# Side-chain replacements in a nanobody against a rhodanese domain-containing protein

The target is a rhodanese domain-containing protein.

Target sequence: MIPAIIVGTLAAAAAYTFTGDNLVSSKEAKKLIRSGKIKKVIDVRTITEYRAGHYRGAIHIPVSKINRKTTTELPKKGLLVYCNTGQRARFAAEKLEELGFEDVYYIAGHYSSLK

Starting nanobody, numbered sequentially along the chain: QVQLQESGGGLVQAGGSLRLSCAASGNVFSIRLMGWYRQAPGKERELVASITSDGRIYYADSVKGRFTISRDNAKNTVYLQMNSLKPEDTAVYYCAAKLWRSGPYTEDDPGRNFYWGQGTQVTVSS

Backbone model:
Amino acid sequence: MIPAIIVGTLAAAAAYTFTGDNLVSSKEAKKLIRSGKIKKVIDVRTITEYRAGHYRGAIHIPVSKINRKTTTELPKKGLLVYCNTGQRARFAAEKLEELGFEDVYYIAGHYSSLK
Amino acid sequence: QVQLQESGGGLVQAGGSLRLSCAASGNVFSIRLMGWYRQAPGKERELVASITSDGRIYYADSVKGRFTISRDNAKNTVYLQMNSLKPEDTAVYYCAAKLWRSGPYTEDDPGRNFYWGQGTQVTVSS
Repeated sequence: MIPAIIVGTLAAAAAYTFTGDNLVSSKEAKKLIRSGKIKKVIDVRTITEYRAGHYRGAIHIPVSKINRKTTTELPKKGLLVYCNTGQRARFAAEKLEELGFEDVYYIAGHYSSLK
Repeated sequence: QVQLQESGGGLVQAGGSLRLSCAASGNVFSIRLMGWYRQAPGKERELVASITSDGRIYYADSVKGRFTISRDNAKNTVYLQMNSLKPEDTAVYYCAAKLWRSGPYTEDDPGRNFYWGQGTQVTVSS
């Protein structure tokens, strides 16, 4: 019973992560960064995770703190969002679009895949 | 592919009201997010209001309390009720829709999931 519940929860989280509209592979994300189409990379993890290591130059906005006030300095287009697995990143990317940001993408993996 | 048709713009005196409509046709079942943007002469286009397919709503501070976005799912139409209009609301208003992408992003298919209407003029006179 417990293992079946845990497996179901992980499958739901994976389904959410991998069906998001804004998902890009790490390979495509690196191309978008190199071409200048990504203006800012956003780390939506906790402060503790961010301080333990993050993508160089990433802007830190924990997913729970994404709102109009915390995003006022972001460019209107060209955002790449990451967390550790992509679940929080998908949620953040969709929230940013609701706030009017365009060309918002996320990866379903760790920021080390962007190096 | 989605087509968006705005209507309801026009000339109105300050303090007046207008209701904009945006009828969506085509692949409407894939629409994830719709919104109203506006662009005044010499200014950048800005988001006015947005609504998700599951009903989450956002308003720009400049219109909060005066404008109301709503959706009629049976007609695939989004409305913007604009009350207490001010001269600074004068702009071309654009309907926009973002669709669920049918596959992962590549440069060969970079942005076919975001669609704009042609715009409708709103002019608020003093």

All structures and effects on binding described here are computed predictions rather than measurements.

## T52→Q

The first mutant, T52→Q in CDR2, is predicted to bind worse than the starting nanobody. T52 rests against target E98. The glutamine version cannot be placed reliably on the target, so it is only an inference that the longer side chain fits poorly. The starting design remains the template, the best design so far, on which each new replacement is made.

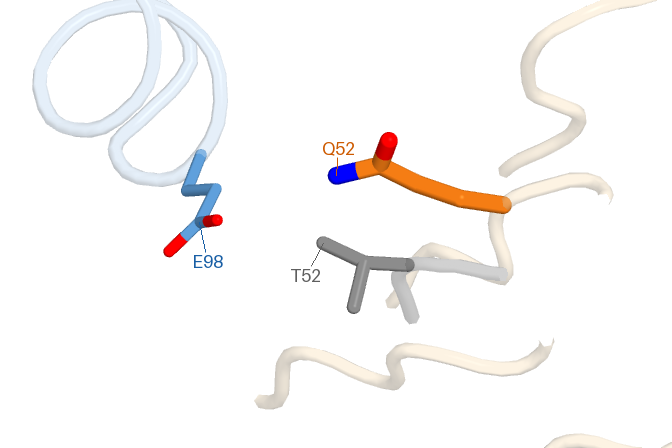
T52→Q beside target E98, with the old side chain in gray, the new one in orange and the target in blue. Each close-up shows one of several predicted models, with close polar atoms joined by dashes; a bond that most other predictions lack is treated as absent in the text.

## Y58→N

With Y58→N, also in CDR2, the nanobody is predicted to bind far more tightly. The tyrosine lies against target L99, whereas the asparagine only grazes target R68, K95, E98 and L99. Such light contacts do not explain the gain, though removing a bulky ring may let the surrounding surfaces settle together. This mutant becomes the template.

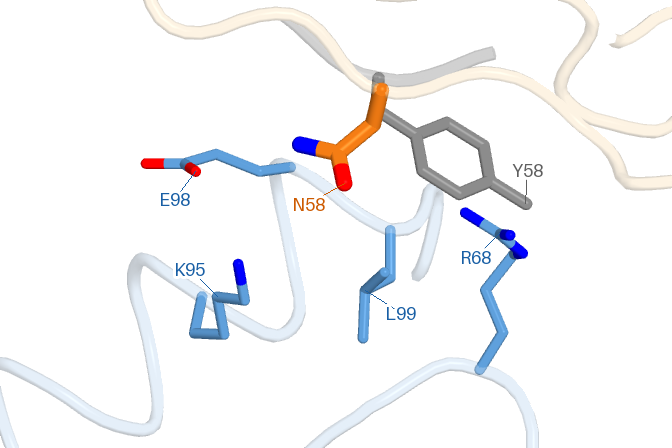
Y58→N with target R68, K95, E98 and L99.

## R101→F

The CDR3 replacement R101→F gives a mutant predicted to bind far worse. R101 leans on target D21 and hydrogen-bonds to it through its own backbone. Phenylalanine retains that backbone, yet no dependable binding arrangement emerges, suggesting that the flexible, positive side chain matters beside this acidic residue. The template keeps R101.

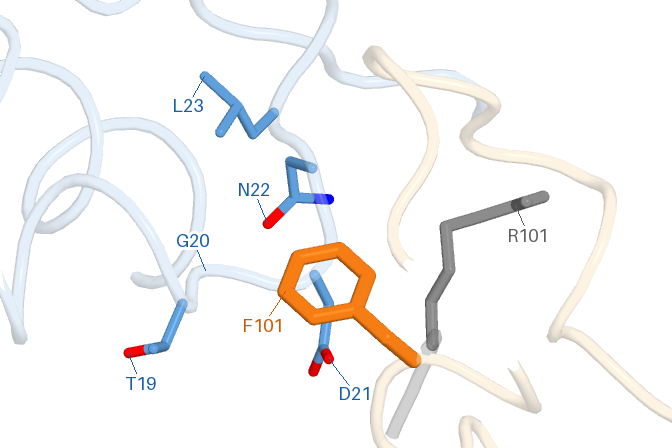
R101→F laid onto the template's pose, with target T19, G20, D21, N22 and L23.

## K98→N

K98→N, elsewhere in CDR3, is predicted to make binding much weaker. The template's lysine reaches target E97, placing a positive side chain against a negative one. Asparagine is shorter and neutral, so it probably lacks both the reach and the attraction, although the mutant's position is too uncertain to show this. Lysine stays.

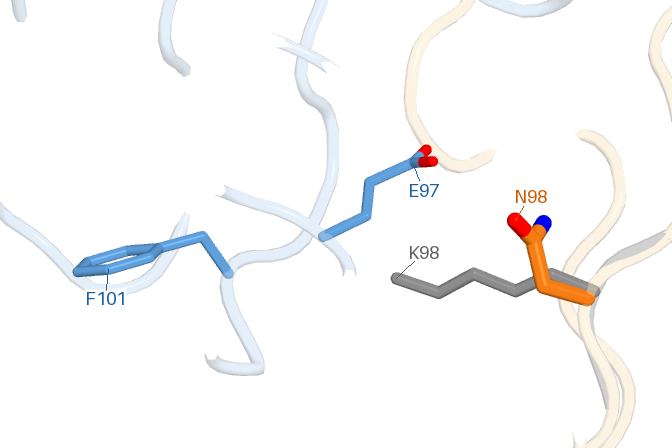
K98→N overlaid on the template's pose near target E97 and F101.

## L33→K

A nanobody carrying L33→K in CDR1 is predicted to bind far more weakly. L33 sits against target E97 and E98, where a lysine might seem attractive, but the mutant finds no convincing pose. Glutamates have nonpolar stems as well as charged tips, and leucine may cover those stems better than lysine can. The replacement is dropped.

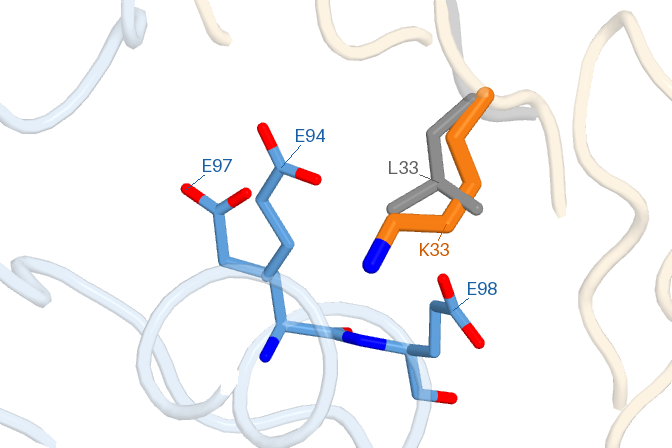
L33→K superimposed on the template's pose, with target E94, E97 and E98.

## R101→Y

Returning to CDR3, the R101→Y mutant is predicted to bind much worse than the template. Arginine contacts target D21, while the tyrosine version has no trustworthy placement. Adding a hydroxyl to the aromatic ring apparently does not make up for the lost charge or flexibility, and the template is unchanged.

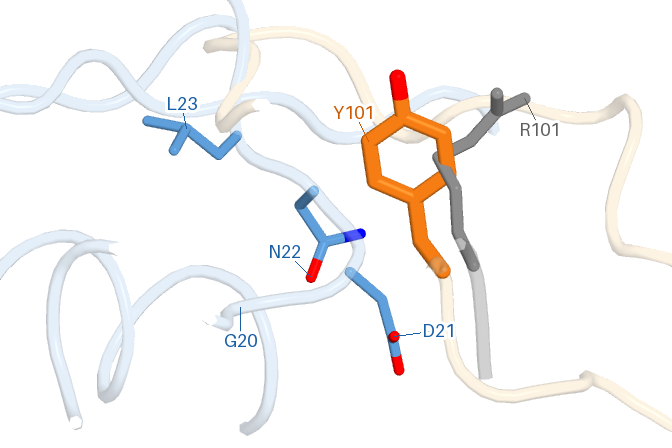
R101→Y laid onto the template's pose beside target G20, D21, N22 and L23.

## R101→D

For R101→D at the same position, the prediction is far weaker binding. The model cannot settle on a complex, but in the template's arrangement aspartate would bring a negative charge close to target D21. Repulsion cannot account for the two neutral rings, however, so loss of arginine's long, positive side chain is the simpler explanation for all three mutants. R101 is retained.

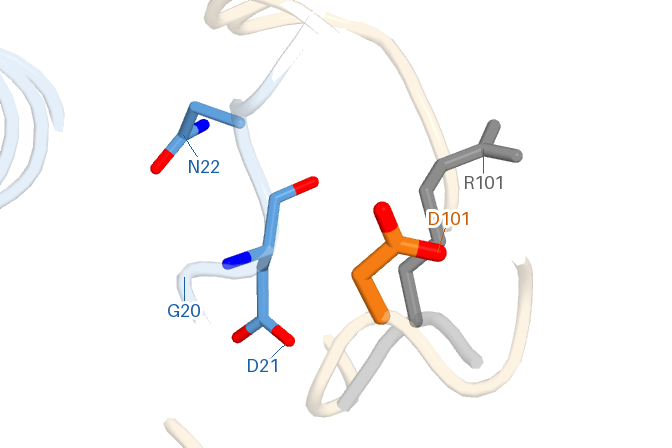
R101→D overlaid on the template's pose, with target G20, D21 and N22.

## P104→T

The CDR3 mutant P104→T is predicted to bind about as well as the template. Proline just brushes target L23, and threonine instead rests on target V24. The position appears to tolerate either small side chain, and the new contact brings no clear benefit. The template keeps its proline.

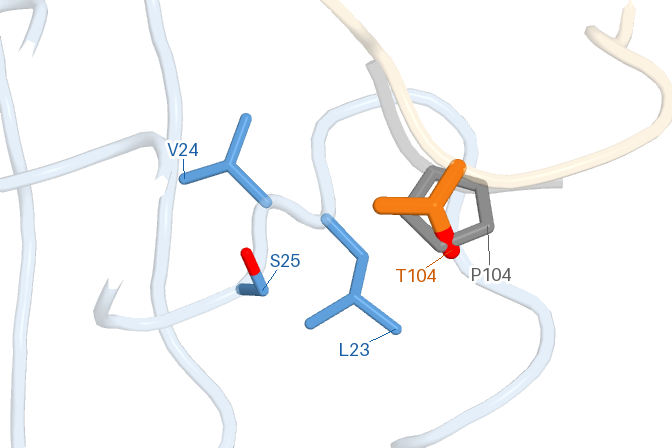
P104→T with target L23, V24 and S25.

## R32→Y

Predicted binding falls sharply with R32→Y in CDR1. R32 lies against target D21 and forms salt bridges with both D21 and E97, linking a target loop to a target helix. Neutral tyrosine cannot form either bridge, which may be why the mutant has no well-defined pose. It is not carried forward.

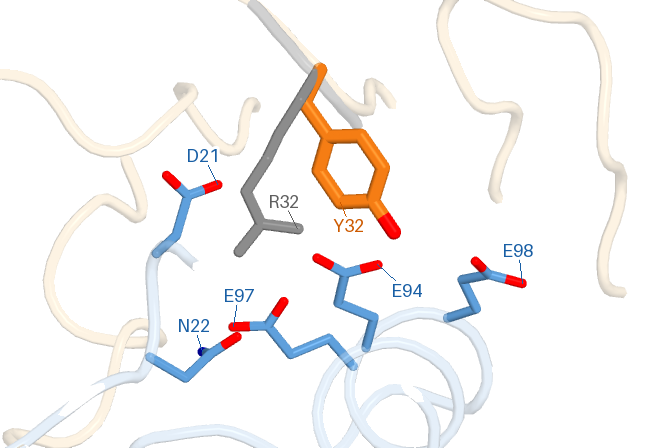
R32→Y laid onto the template's pose among target D21, N22, E94, E97 and E98.

## T52→L

With T52→L in CDR2, the nanobody is predicted to bind far worse. Leucine touches target E98 as threonine does, and binder N58 gains a hydrogen bond to that residue's backbone. However, binder L33 loses its contacts with target E97 and E98. Together with the glutamine mutant, this suggests that position 52 has little room for a larger side chain, whether polar or nonpolar. T52 stays.

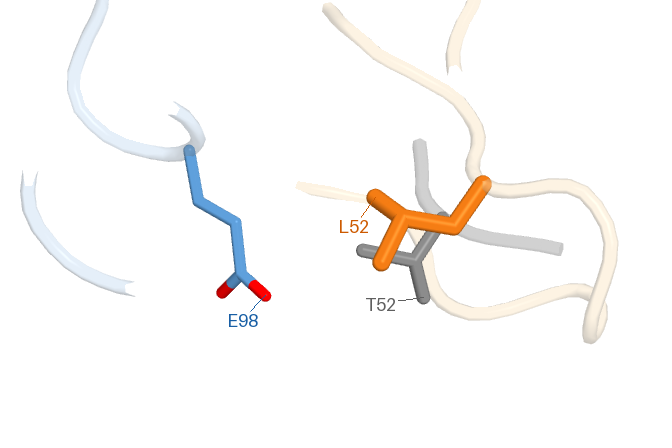
T52→L beside target E98.

## R32→F

The CDR1 mutant R32→F is predicted to bind much more weakly. The salt bridges from position 32 to target D21 and E97 disappear, and the nanobody adopts a different pose, with the phenylalanine against target E73. As with tyrosine, a ring seems unable to take over arginine's anchoring role. The template stands.

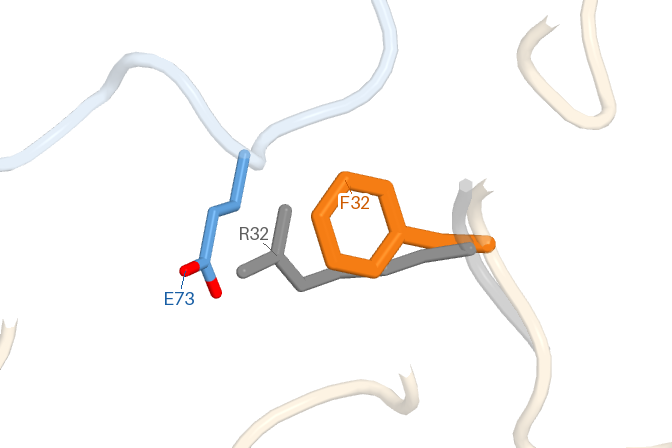
R32→F near target E73, with the old binder laid onto the new pose.

## N113→G

N113→G, late in CDR3, yields a mutant predicted to bind better. The asparagine, which hydrogen-bonds to target D21 in the starting design, only skims it in the template, and glycine makes no consistent target contact.

The gains appear elsewhere. Binder R101 now meets target T19, while binder Y105 rests on target L23 and forms a backbone-to-backbone hydrogen bond with target F18. Binder E107 also no longer sits near the like-charged target E28. Glycine's backbone freedom plausibly lets the whole loop seat better. This mutant becomes the template, carrying Y58→N/N113→G.

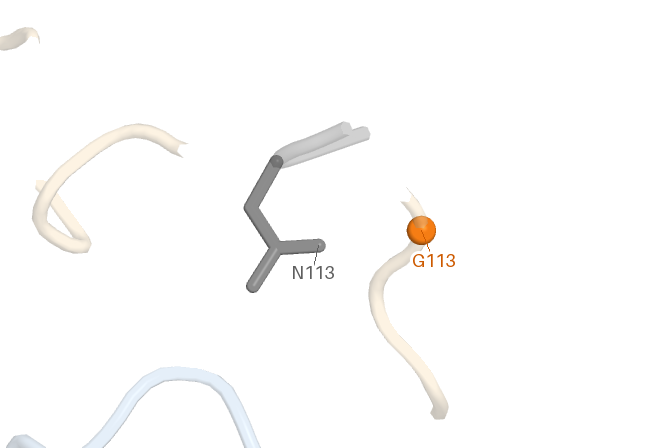
N113→G with the old binder laid onto the new pose and no target residue close enough to draw.

## F114→R

At the next CDR3 position, F114→R is predicted to weaken binding. Phenylalanine makes only glancing contact with target E97, F101 and E102, whereas arginine hydrogen-bonds to the backbones of target E97 and F101. Binder R32 and R101 gain contacts with target D21, and binder E107 forms a salt bridge with target K31.

In exchange, binder K98 loses its salt bridge to target D21, and binder R101 loses its contact with target T19 and its hydrogen bond to the backbone of target G20. These losses may outweigh the additions, which is why a replacement should be judged across the whole interface. F114 is kept.

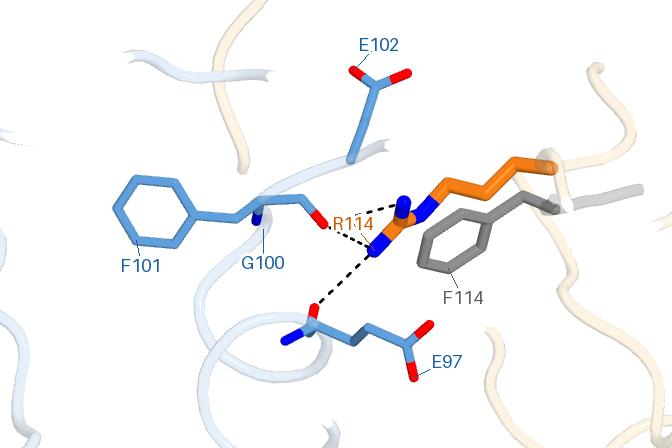
F114→R with target E97, G100, F101 and E102.

## S50→Y

The CDR2 mutant S50→Y is predicted to bind far worse. Serine's small hydroxyl side chain hydrogen-bonds to the backbone of target E98. Tyrosine holds its hydroxyl much farther out, on a ring that probably crowds this close approach, though there is no reliable pose to confirm it. Serine remains in the template.

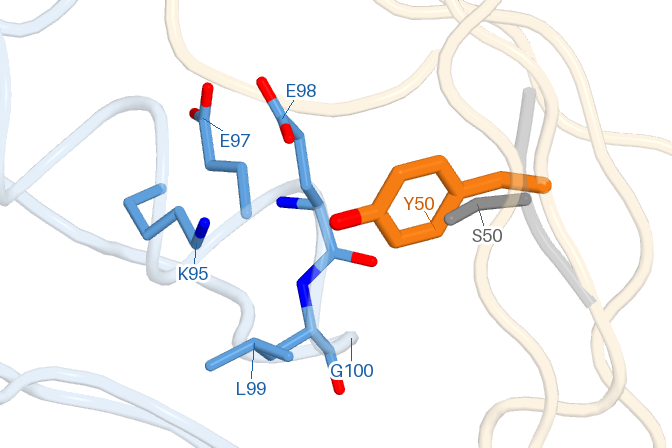
S50→Y overlaid on the template's pose, with target K95, E97, E98, L99 and G100.

## R32→T

With R32→T in CDR1, the nanobody is predicted to bind far more weakly. Arginine bridges target D21 and E97 and touches target E94, while threonine holds no lasting contact. The pose shifts, so binder R101 loses its hold on target T19 and G20, and binder Y105 loses its backbone bond to target F18. Since a small polar residue fares poorly just as the two rings do, the likely common cause is the missing charge and reach. R32 stays.

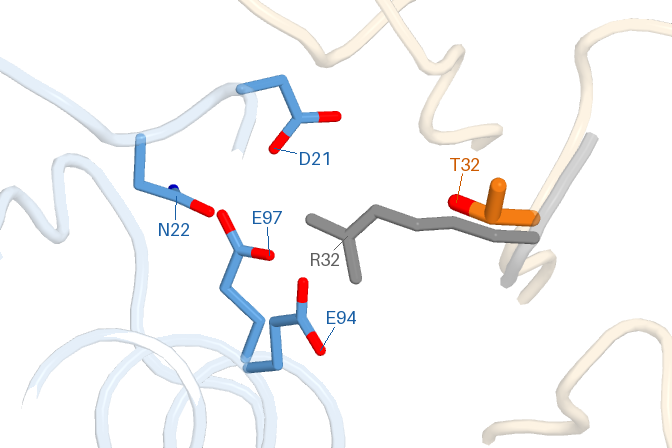
R32→T with target D21, N22, E94 and E97.

## The resulting design: Y58→N/N113→G

The best design overall carries Y58→N/N113→G and is predicted to bind far better than the starting nanobody, although its interface is modelled with only moderate confidence.

Final sequence: QVQLQESGGGLVQAGGSLRLSCAASGNVFSIRLMGWYRQAPGKERELVASITSDGRINYADSVKGRFTISRDNAKNTVYLQMNSLKPEDTAVYYCAAKLWRSGPYTEDDPGRGFYWGQGTQVTVSS

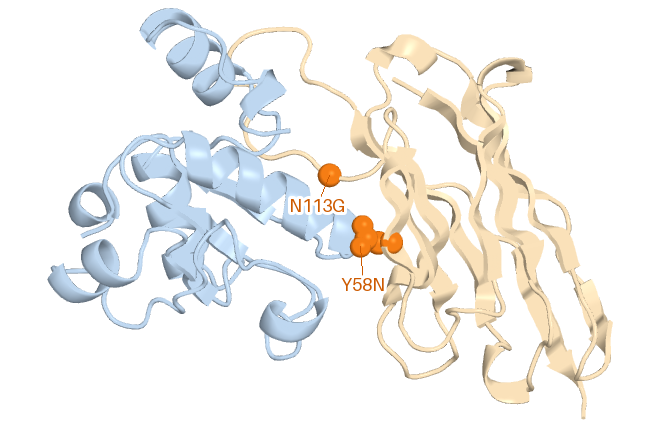
The whole final complex, with the target in pale blue, the binder in pale orange and the Y58→N/N113→G replacements as orange spheres.

## What this target wants from a binder

The predictions favor long, positive side chains facing the target's acidic D21, E97 and E98. Binder R32 and K98 each form salt bridges with both D21 and E97, and binder R101 lies along the target from T19 to D21. Every replacement tried at these three binder positions is predicted to weaken binding greatly. Binder R56 pairs with target E98, but its contribution is untested.

Close to target E97 and E98, fit seems to matter as well as charge. The predictions prefer nonpolar leucine to lysine at binder position 33, and the small hydroxyl side chains of S50 and T52 to the larger ones tried.

Other modelled contacts, also untested, extend the interface. Binder Y105 lies across target L23 to S25, framework Y37 and L47 cover target G100, and framework R45 and D61 form salt bridges with target E102 and R68, respectively.

Both predicted gains come from smaller residues that make little or no contact themselves: asparagine at binder position 58 and glycine at 113. The predictions favor keeping those, while avoiding loss of the positive anchors, extra bulk at positions 50 and 52, and new hydrogen bonds that come at the expense of the existing CDR3 contacts.